The target is an Amphi-Trp domain-containing protein from Pseudomonas.

Target sequence: MFDDDAEDTRSRAEQGKKNEQFRDLYMGVKMEIADDADNGSVKSTVRIGKGDLEFIDALTERLEGEGRSVKWDEDNRRLHIDSSEASEE

Starting binder sequence: LKESFLAIFRAAGELAEKRGGADNAVLDFVQDNINTALREEVKPYNLTPEEVMRALEEALEEIKKEYPKVYEAARREARMTVFMFLLSQ

A model of the two together, with the target as the first chain:
């Protein structure tokens, strides 16, 4: 059942915009990681804009799921990402 | 668009000098003003992504000569800001 009034439509549109915003942020972070790798570094520091602060936890989880070490530096508003080989031996 | 980017980078250089460096306030200024310039100029003048990137790179080359410390601090912020804007189109 697709019961849709104006309030429901507004709520769905807001969630869709947030999903797109997170996707764009994630892709921006991946671009920074790739650029650093092209310059020979497996470590990246990415500044997070005020409008993206709500996504820090989701972003961290996704990047850690890719095998990266992630630390949020709240004081400097920067995400520290280490993509070095993690040998669990 | 190049002229707008240059004006933004020059203002960022002056702000960084007053603040003793390119801190988050300076980089937020760069982010906010680049997004404003993009919204005002890309669609109304029907600029392609290639034209936007060329304008950015030309402005960065000029600011590298005038304010090398601002160039180093702002180039990553500027590229990420433009990249995320173009993704959202």
């Amino acid at each position: 059942m697709f019961d849709d009034d104006a309030e429901d439509t507004r709520s769905r549109a807001e969630q869709g915009k947030k999903n797109e915003q997170f996707r764009d942020l994630y892709m921006g972070v991946k671009m920074e990681i790739a650029d650093d790798a092209d310059n020979g570094s497996v470590k990246s520091t990415v500044r997070i804009g005020k409008g993206d602060l709500e996504f820090i936890d989701a972003l961290t989880e996704r990047l850690e799921g890719e095998g990266r070490s992630v630390k949020w530096d709240e004081d400097n508003r920067r995400l520290h990402i280490d993509s070095s080989e993690a040998s669990e031996e | 668009l190049k002229e707008s980017f240059l004006a933004i980078f020059r203002a960022a250089g002056e702000l960084a000098e007053k603040r003793g460096g390119a801190d988050n306030a300076v980089l937020d200024f760069v982010q906010d003003n680049i997004n404003t310039a993009l919204r005002e100029e890309v669609k109304p003048y029907n600029l392609t992504p290639e034209e936007v990137m060329r304008a950015l790179e030309e402005a960065l080359e000029e600011i590298k000569k005038e304010y090398p410390k601002v160039y180093e601090a702002a180039r990553r912020e500027a590229r990420m800001t433009v990249f995320m804007f173009l993704l959202s189109q």

All structures and binding effects described here are computed predictions, not measurements.

The first mutant is E77Q/F83W. In the starting binder, Glu77 forms a salt bridge with the target's Arg47, and Phe83 lies against the target's Met27, Gly28 and Met31. The variant is predicted to bind worse. Gln77 reaches Arg47 with a neutral hydrogen bond, and Trp83 retains only Met31. Either the lost charge pairing or a poorer fit of the larger ring could be responsible.

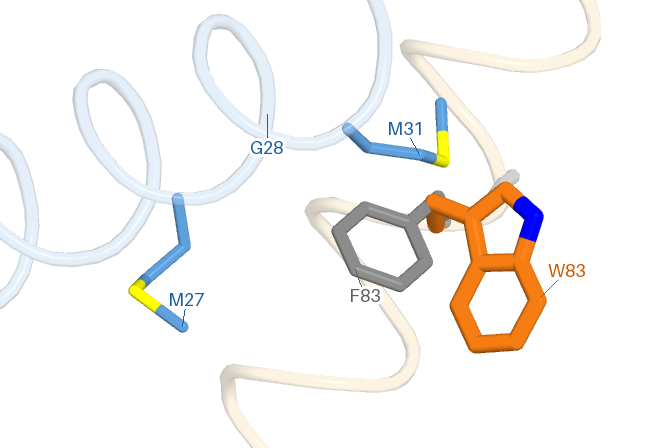
F83W beside target Met27, Gly28 and Met31, with the old side chain in gray, the new one in orange and the target's residues in blue. In every panel, a dashed line is a polar contact in that particular model; the text goes by what most predictions agree on, which may be fewer bonds.

F83K/M84E puts charges on the binder's fourth helix, in place of Phe83 and of Met84, which touches the target's Leu25. The predicted interaction suffers greatly. No reliable bound arrangement emerges, perhaps because a nonpolar patch loses its cover and Glu84 would sit near the target's acidic Asp24 and Asp52.

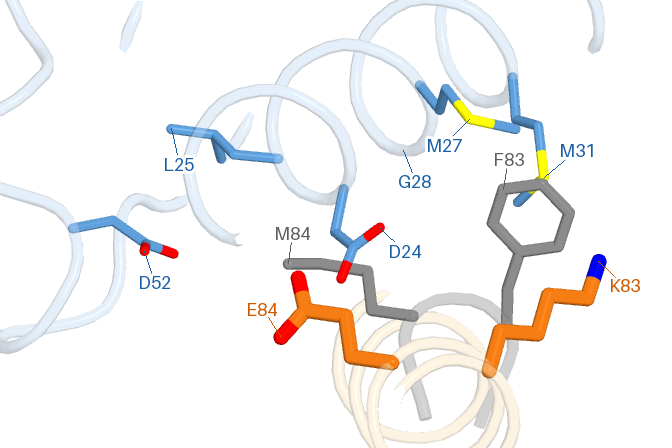
M84E and F83K with target Asp24, Leu25, Met27, Gly28, Met31 and Asp52.

L1M/R76K changes the binder's Leu1, which has no stable contact with the target, and its Arg76, which pairs with the target's Glu32 and Asp36. This variant should bind more tightly, according to the prediction, and it becomes the running best. Met1 makes no stable contact either, and Lys76 keeps only the bridge to Asp36. A positive charge still faces the acidic patch, but the contacts do not explain the gain.

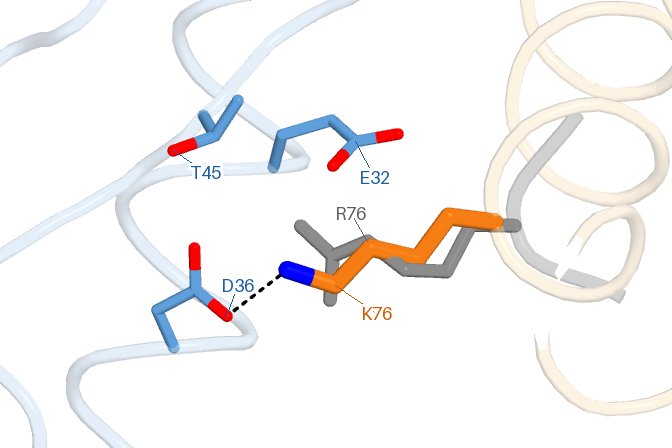
R76K with target Glu32, Asp36 and Thr45.

N24P/F83T alters both interface helices. The binder's Asn24, in the second helix, hydrogen-bonds to the target's Arg47 and Arg78 and to the backbone of its Asn76, while Phe83 now rests on the target's Gly28 and Met31. The modelled variant associates far less readily than the running best, and its placement on the target is uncertain. Proline cannot supply those hydrogen bonds and may distort the helix, and threonine offers much less surface than phenylalanine.

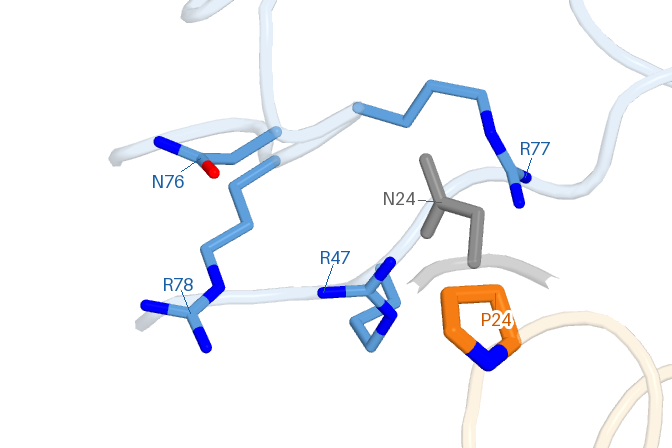
N24P with target Arg47, Asn76, Arg77 and Arg78.

D28G/E77A replaces two binder acids: Asp28, which here forms salt bridges with the target's Arg47, Lys50 and Arg77, and Glu77, another partner of Arg47. The predicted strength of binding shrinks sharply, and no dependable complex is found. The basic patch is probably left short of countercharge, and glycine may also loosen the helix.

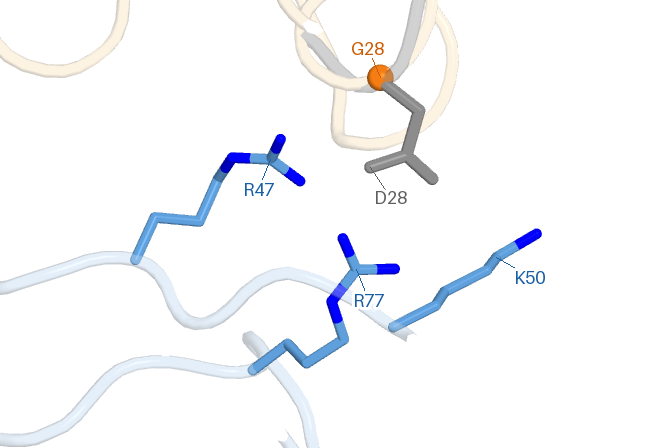
D28G, with the variant laid onto the earlier design's pose, beside target Arg47, Lys50 and Arg77.

Q31E adds a charge where the binder's Gln31 hydrogen-bonds to the target's Arg47. The mutant is predicted to be a comparable hit to the running best, and it is not kept. Glu31 turns the hydrogen bond into a salt bridge. Arg47 already has the binder's Asp28 and Glu77 as partners, so another acid may add little.

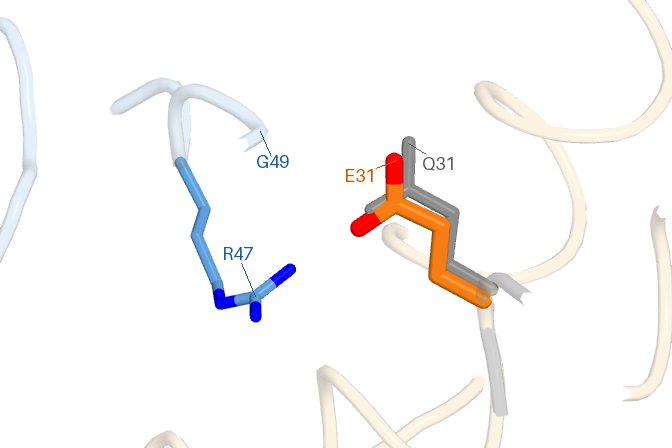
Q31E with target Arg47 and Gly49.

N46G/M84R combines a substitution at the binder's Asn46, a loop residue with no lasting target contact, with one at Met84, which touches the target's Leu25. The variant is predicted to bind better and becomes the running best. Gly46 remains out of contact. Arg84 lies along the target's Asp24 and Leu25 and forms a salt bridge with its Asp52, although the binder's Met80 loses touch with the target's Val29 and Val46. Arginine plausibly suits this spot because its long stem preserves the packing while its tip reaches an acid, but a contribution from N46G cannot be excluded.

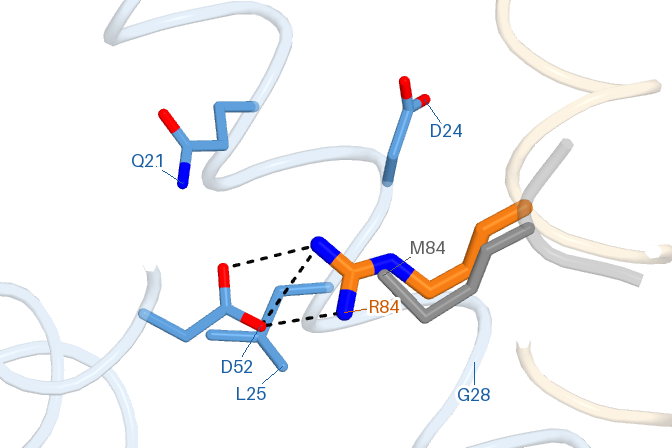
M84R with target Gln21, Asp24, Leu25, Gly28 and Asp52.

E57M falls in the binder's third helix, where Glu57 has no regular contact with the target. The computed interaction benefits, and this mutant is the new running best. Met57 does not engage the target either, but the binder's Lys76 now leans on the target's Glu32, and its Arg79 gains a salt bridge to the target's Asp35. The effect appears indirect, and how it arises is unclear.

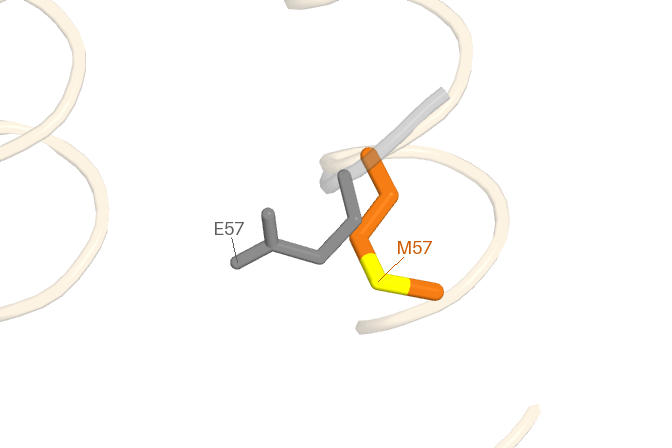
E57M, with no target residue close enough to be drawn.

Q31Y/R84Q replaces the binder's Gln31, a hydrogen-bond partner of the target's Arg47, and its Arg84, which meets the target's Asp24, Leu25 and Asp52. The variant is expected to bind less tightly than the running best. Both new side chains only graze those partners, and the binder's Lys76 and Met80 lose their packing against the target's Glu32. Salt bridges appear from binder Asp28 to target Lys50 and from binder Arg75 to target Asp35, but they seem not to make up for the losses.

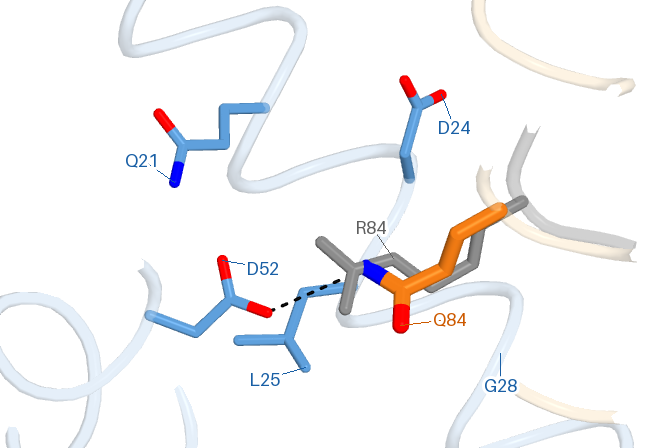
R84Q with target Gln21, Asp24, Leu25, Gly28 and Asp52.

N24D/R39K pairs a change at the binder's Arg39, which has no persistent target contact, with one at Asn24, which hydrogen-bonds to the target's Arg47, Arg78 and Asn76 backbone and rests against its Arg77. In the model, this variant associates less readily than the running best. Lys39 stays out of contact, while the new Asp24 forms salt bridges with Arg47 and Arg78 but gives up the backbone bond. Hydrogen bonds to Arg47 from the binder's Gln31 and Leu27 backbone also disappear, and binder Lys76 switches from target Glu32 to Asp36. Asparagine can donate as well as accept hydrogen bonds, which aspartate cannot, and that may matter more here than charge.

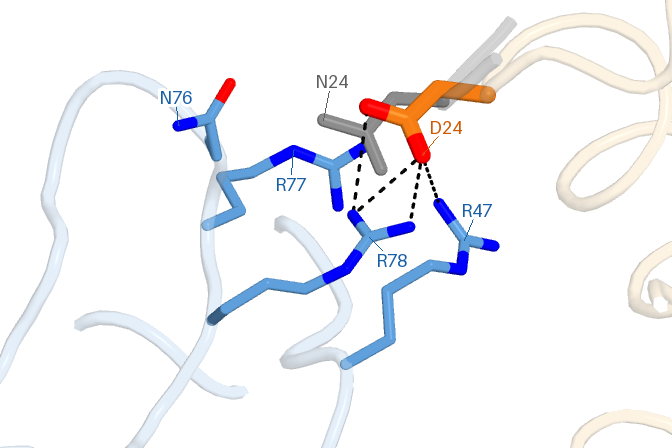
N24D with target Arg47, Asn76, Arg77 and Arg78.

Q31M exchanges the binder's Gln31, with its hydrogen bond to the target's Arg47, for a nonpolar residue of similar length. The predicted strength of binding drops. Met31 hardly reaches Arg47, and the binder's Lys76 trades the target's Glu32 and Thr45 backbone for Asp36. Since glutamate is tolerated here, the position seems to need a good hydrogen-bond acceptor at about glutamine's reach.

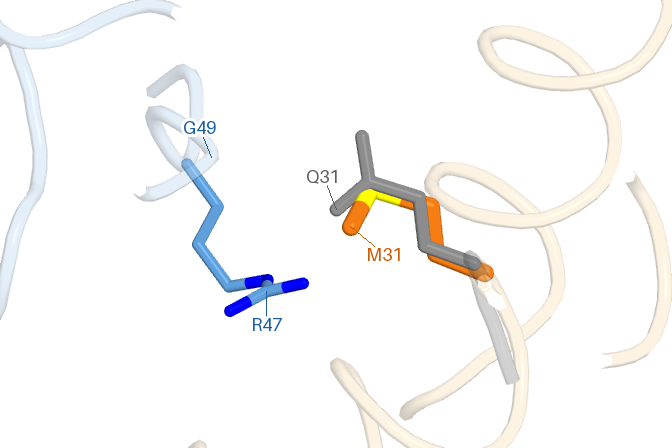
Q31M with target Arg47 and Gly49.

M80Y introduces a ring where the binder's Met80 lies over the target's Gly28 and Glu32. The prediction makes it a weaker hit than the running best. Tyr80 keeps those contacts and adds the target's Val46, but packing is lost between binder Lys76 and target Glu32, and between binder Phe83 and target Met27. The bulky ring may fit at its neighbors' expense.

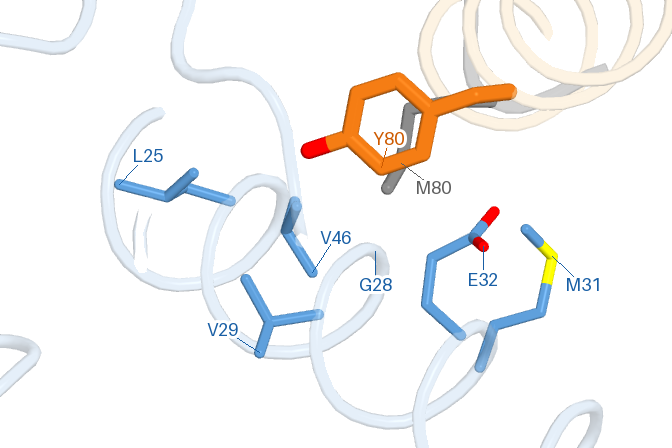
M80Y with target Leu25, Gly28, Val29, Met31, Glu32 and Val46.

M80I tries a branched side chain at the same binder position, over the target's Gly28 and Glu32. This variant is also predicted to bind worse. Ile80 touches the target's Met31 and Glu32 but leaves Gly28, and the binder's Phe83 again loses the target's Met27. Together, these mutants suggest that slender, flexible methionine follows this surface better than a ring or a branch does.

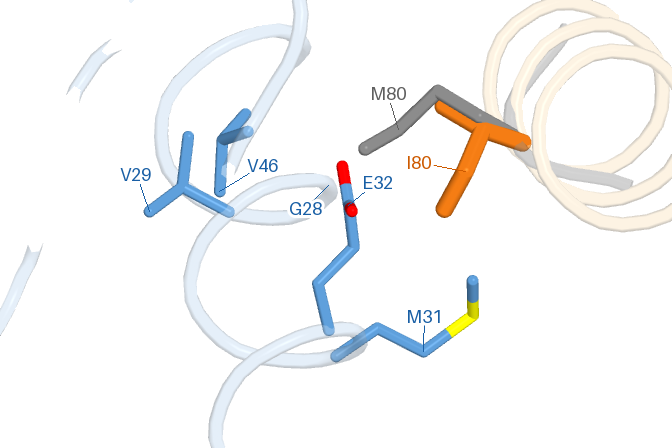
M80I with target Gly28, Val29, Met31, Glu32 and Val46.

F29Y adds a hydroxyl to the binder's Phe29, which sits in the second helix without a stable target contact. The modelled interaction is essentially unaffected, and the running best stays. Tyr29 makes no such contact either, which probably explains why this conservative substitution matters so little.

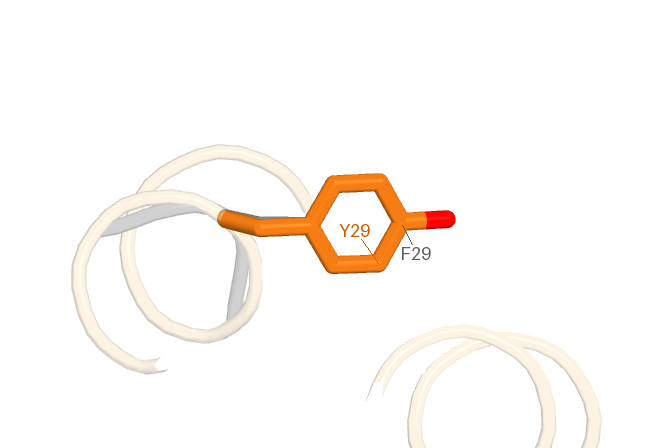
F29Y, with no target residue near enough to be shown.

N24E puts a longer acid in place of the binder's Asn24, among the target's Arg47, Asn76, Arg77 and Arg78. By prediction, the variant should bind less tightly than the running best. Glu24 forms salt bridges with those arginines, yet the bond to the Asn76 backbone goes. The binder's Leu27 and Gln31 also lose their hydrogen bonds to Arg47, and its Asp28 loses the bridge to the target's Arg77. This single substitution supports the idea that an acid here disrupts a network worth more than the new charge pairs.

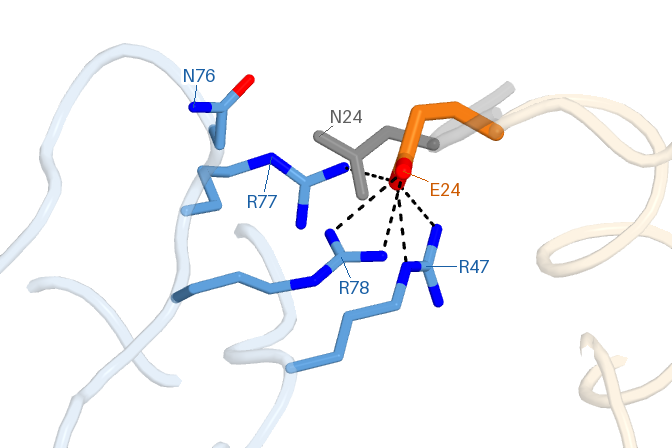
N24E with target Arg47, Asn76, Arg77 and Arg78.

N24E/L27Q repeats that substitution and also replaces the binder's Leu27, which lies against the target's Arg47 and hydrogen-bonds to it through the backbone. The variant is computed to associate far less readily than the running best. Glu24 pairs with the target's Arg47 and Arg78, while Gln27 touches Arg47 and hydrogen-bonds to Arg78, without leucine's backbone bond. Contacts shift along the fourth helix too, where binder Lys76 loses its bridge to target Glu32 and binder Arg84 leaves target Asp24. The drop exceeds that of N24E alone, suggesting that leucine's nonpolar support of Arg47 is useful.

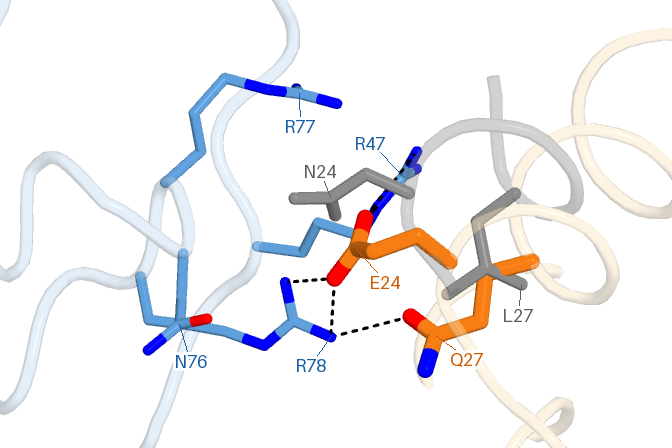
N24E and L27Q with target Arg47, Asn76, Arg77 and Arg78.

N24T/L27Y changes the same two binder residues, Asn24 and Leu27, both partners of the target's Arg47. The predicted strength of binding falls steeply, and the model cannot place the binder with confidence. Threonine may be too short to reproduce asparagine's hydrogen bonds, and tyrosine may crowd the arginines, but the two effects cannot be separated.

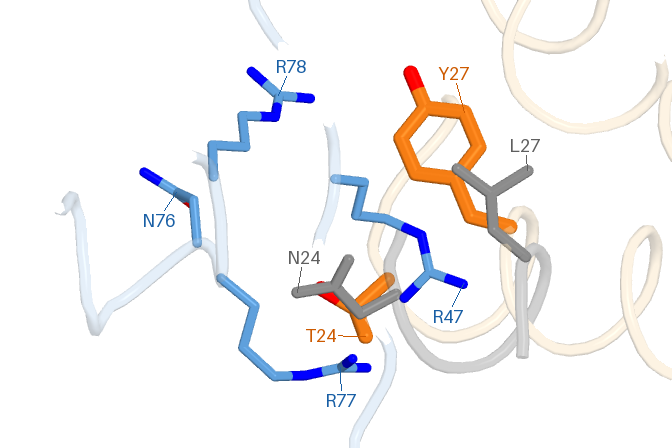
N24T and L27Y with target Arg47, Asn76, Arg77 and Arg78.

K76E/R79Y replaces two basic binder residues. In the running best, Lys76 pairs with the target's Glu32 and hydrogen-bonds to its Thr45 backbone, while Arg79 lies on the target's Met31 and pairs with its Asp35. The mutant is predicted to be a far weaker hit. Glu76 brings a like charge close to Glu32, and Tyr79 finds no lasting contact. The binder's Asn24, Leu27 and Phe83 also lose contacts, so repulsion and lost salt bridges probably unsettle the wider interface.

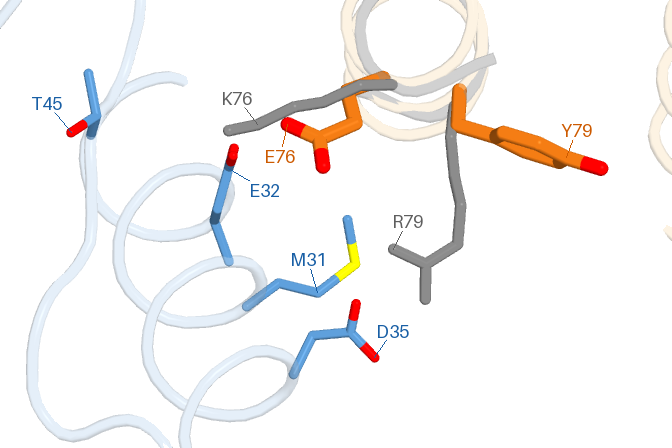
K76E and R79Y with target Met31, Glu32, Asp35 and Thr45.

The best design overall is L1M/N46G/E57M/R76K/M84R. It is predicted to bind far better than the starting binder, with a confidently modelled interface.

Final binder sequence: MKESFLAIFRAAGELAEKRGGADNAVLDFVQDNINTALREEVKPYGLTPEEVMRALMEALEEIKKEYPKVYEAARKEARMTVFRFLLSQ

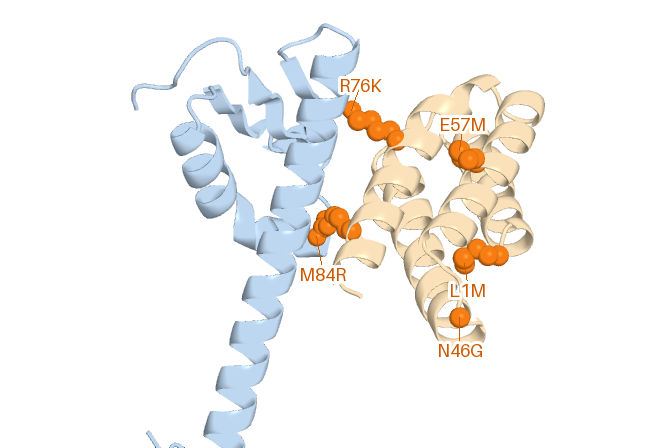
The whole final complex, with the target in pale blue, the binder in pale orange and the side chains that differ from the start as orange spheres.

The predictions favor a binder that matches three kinds of surface on this target. Around the target's Arg47, Arg77 and Arg78, they favor a neutral asparagine at binder position 24, leucine at 27, acids at 28 and 77, and glutamine or glutamate at 31. Over the target's Met27, Gly28 and Met31, they favor well-fitted nonpolar side chains: flexible methionine at binder position 80 and phenylalanine at 83, with the untested Leu87 alongside. Facing the target's Glu32, Asp35 and Asp52, they favor long basic side chains, namely the binder's Lys76, Arg79 and Arg84. The evidence for positions 28, 76, 77, 79, 83 and 84 rests on contacts and paired substitutions, so their individual importance is less certain.

The predictions disfavor acids opposite the target's acidic residues, loss of the acids around its Arg47, a nonpolar side chain at binder position 31, and a ring or branch at 80. They also disfavor an acid at binder position 24, where new salt bridges come at the cost of the surrounding hydrogen bonds. Positions away from the interface can still help, as E57M does in the model, though for reasons the contacts leave open.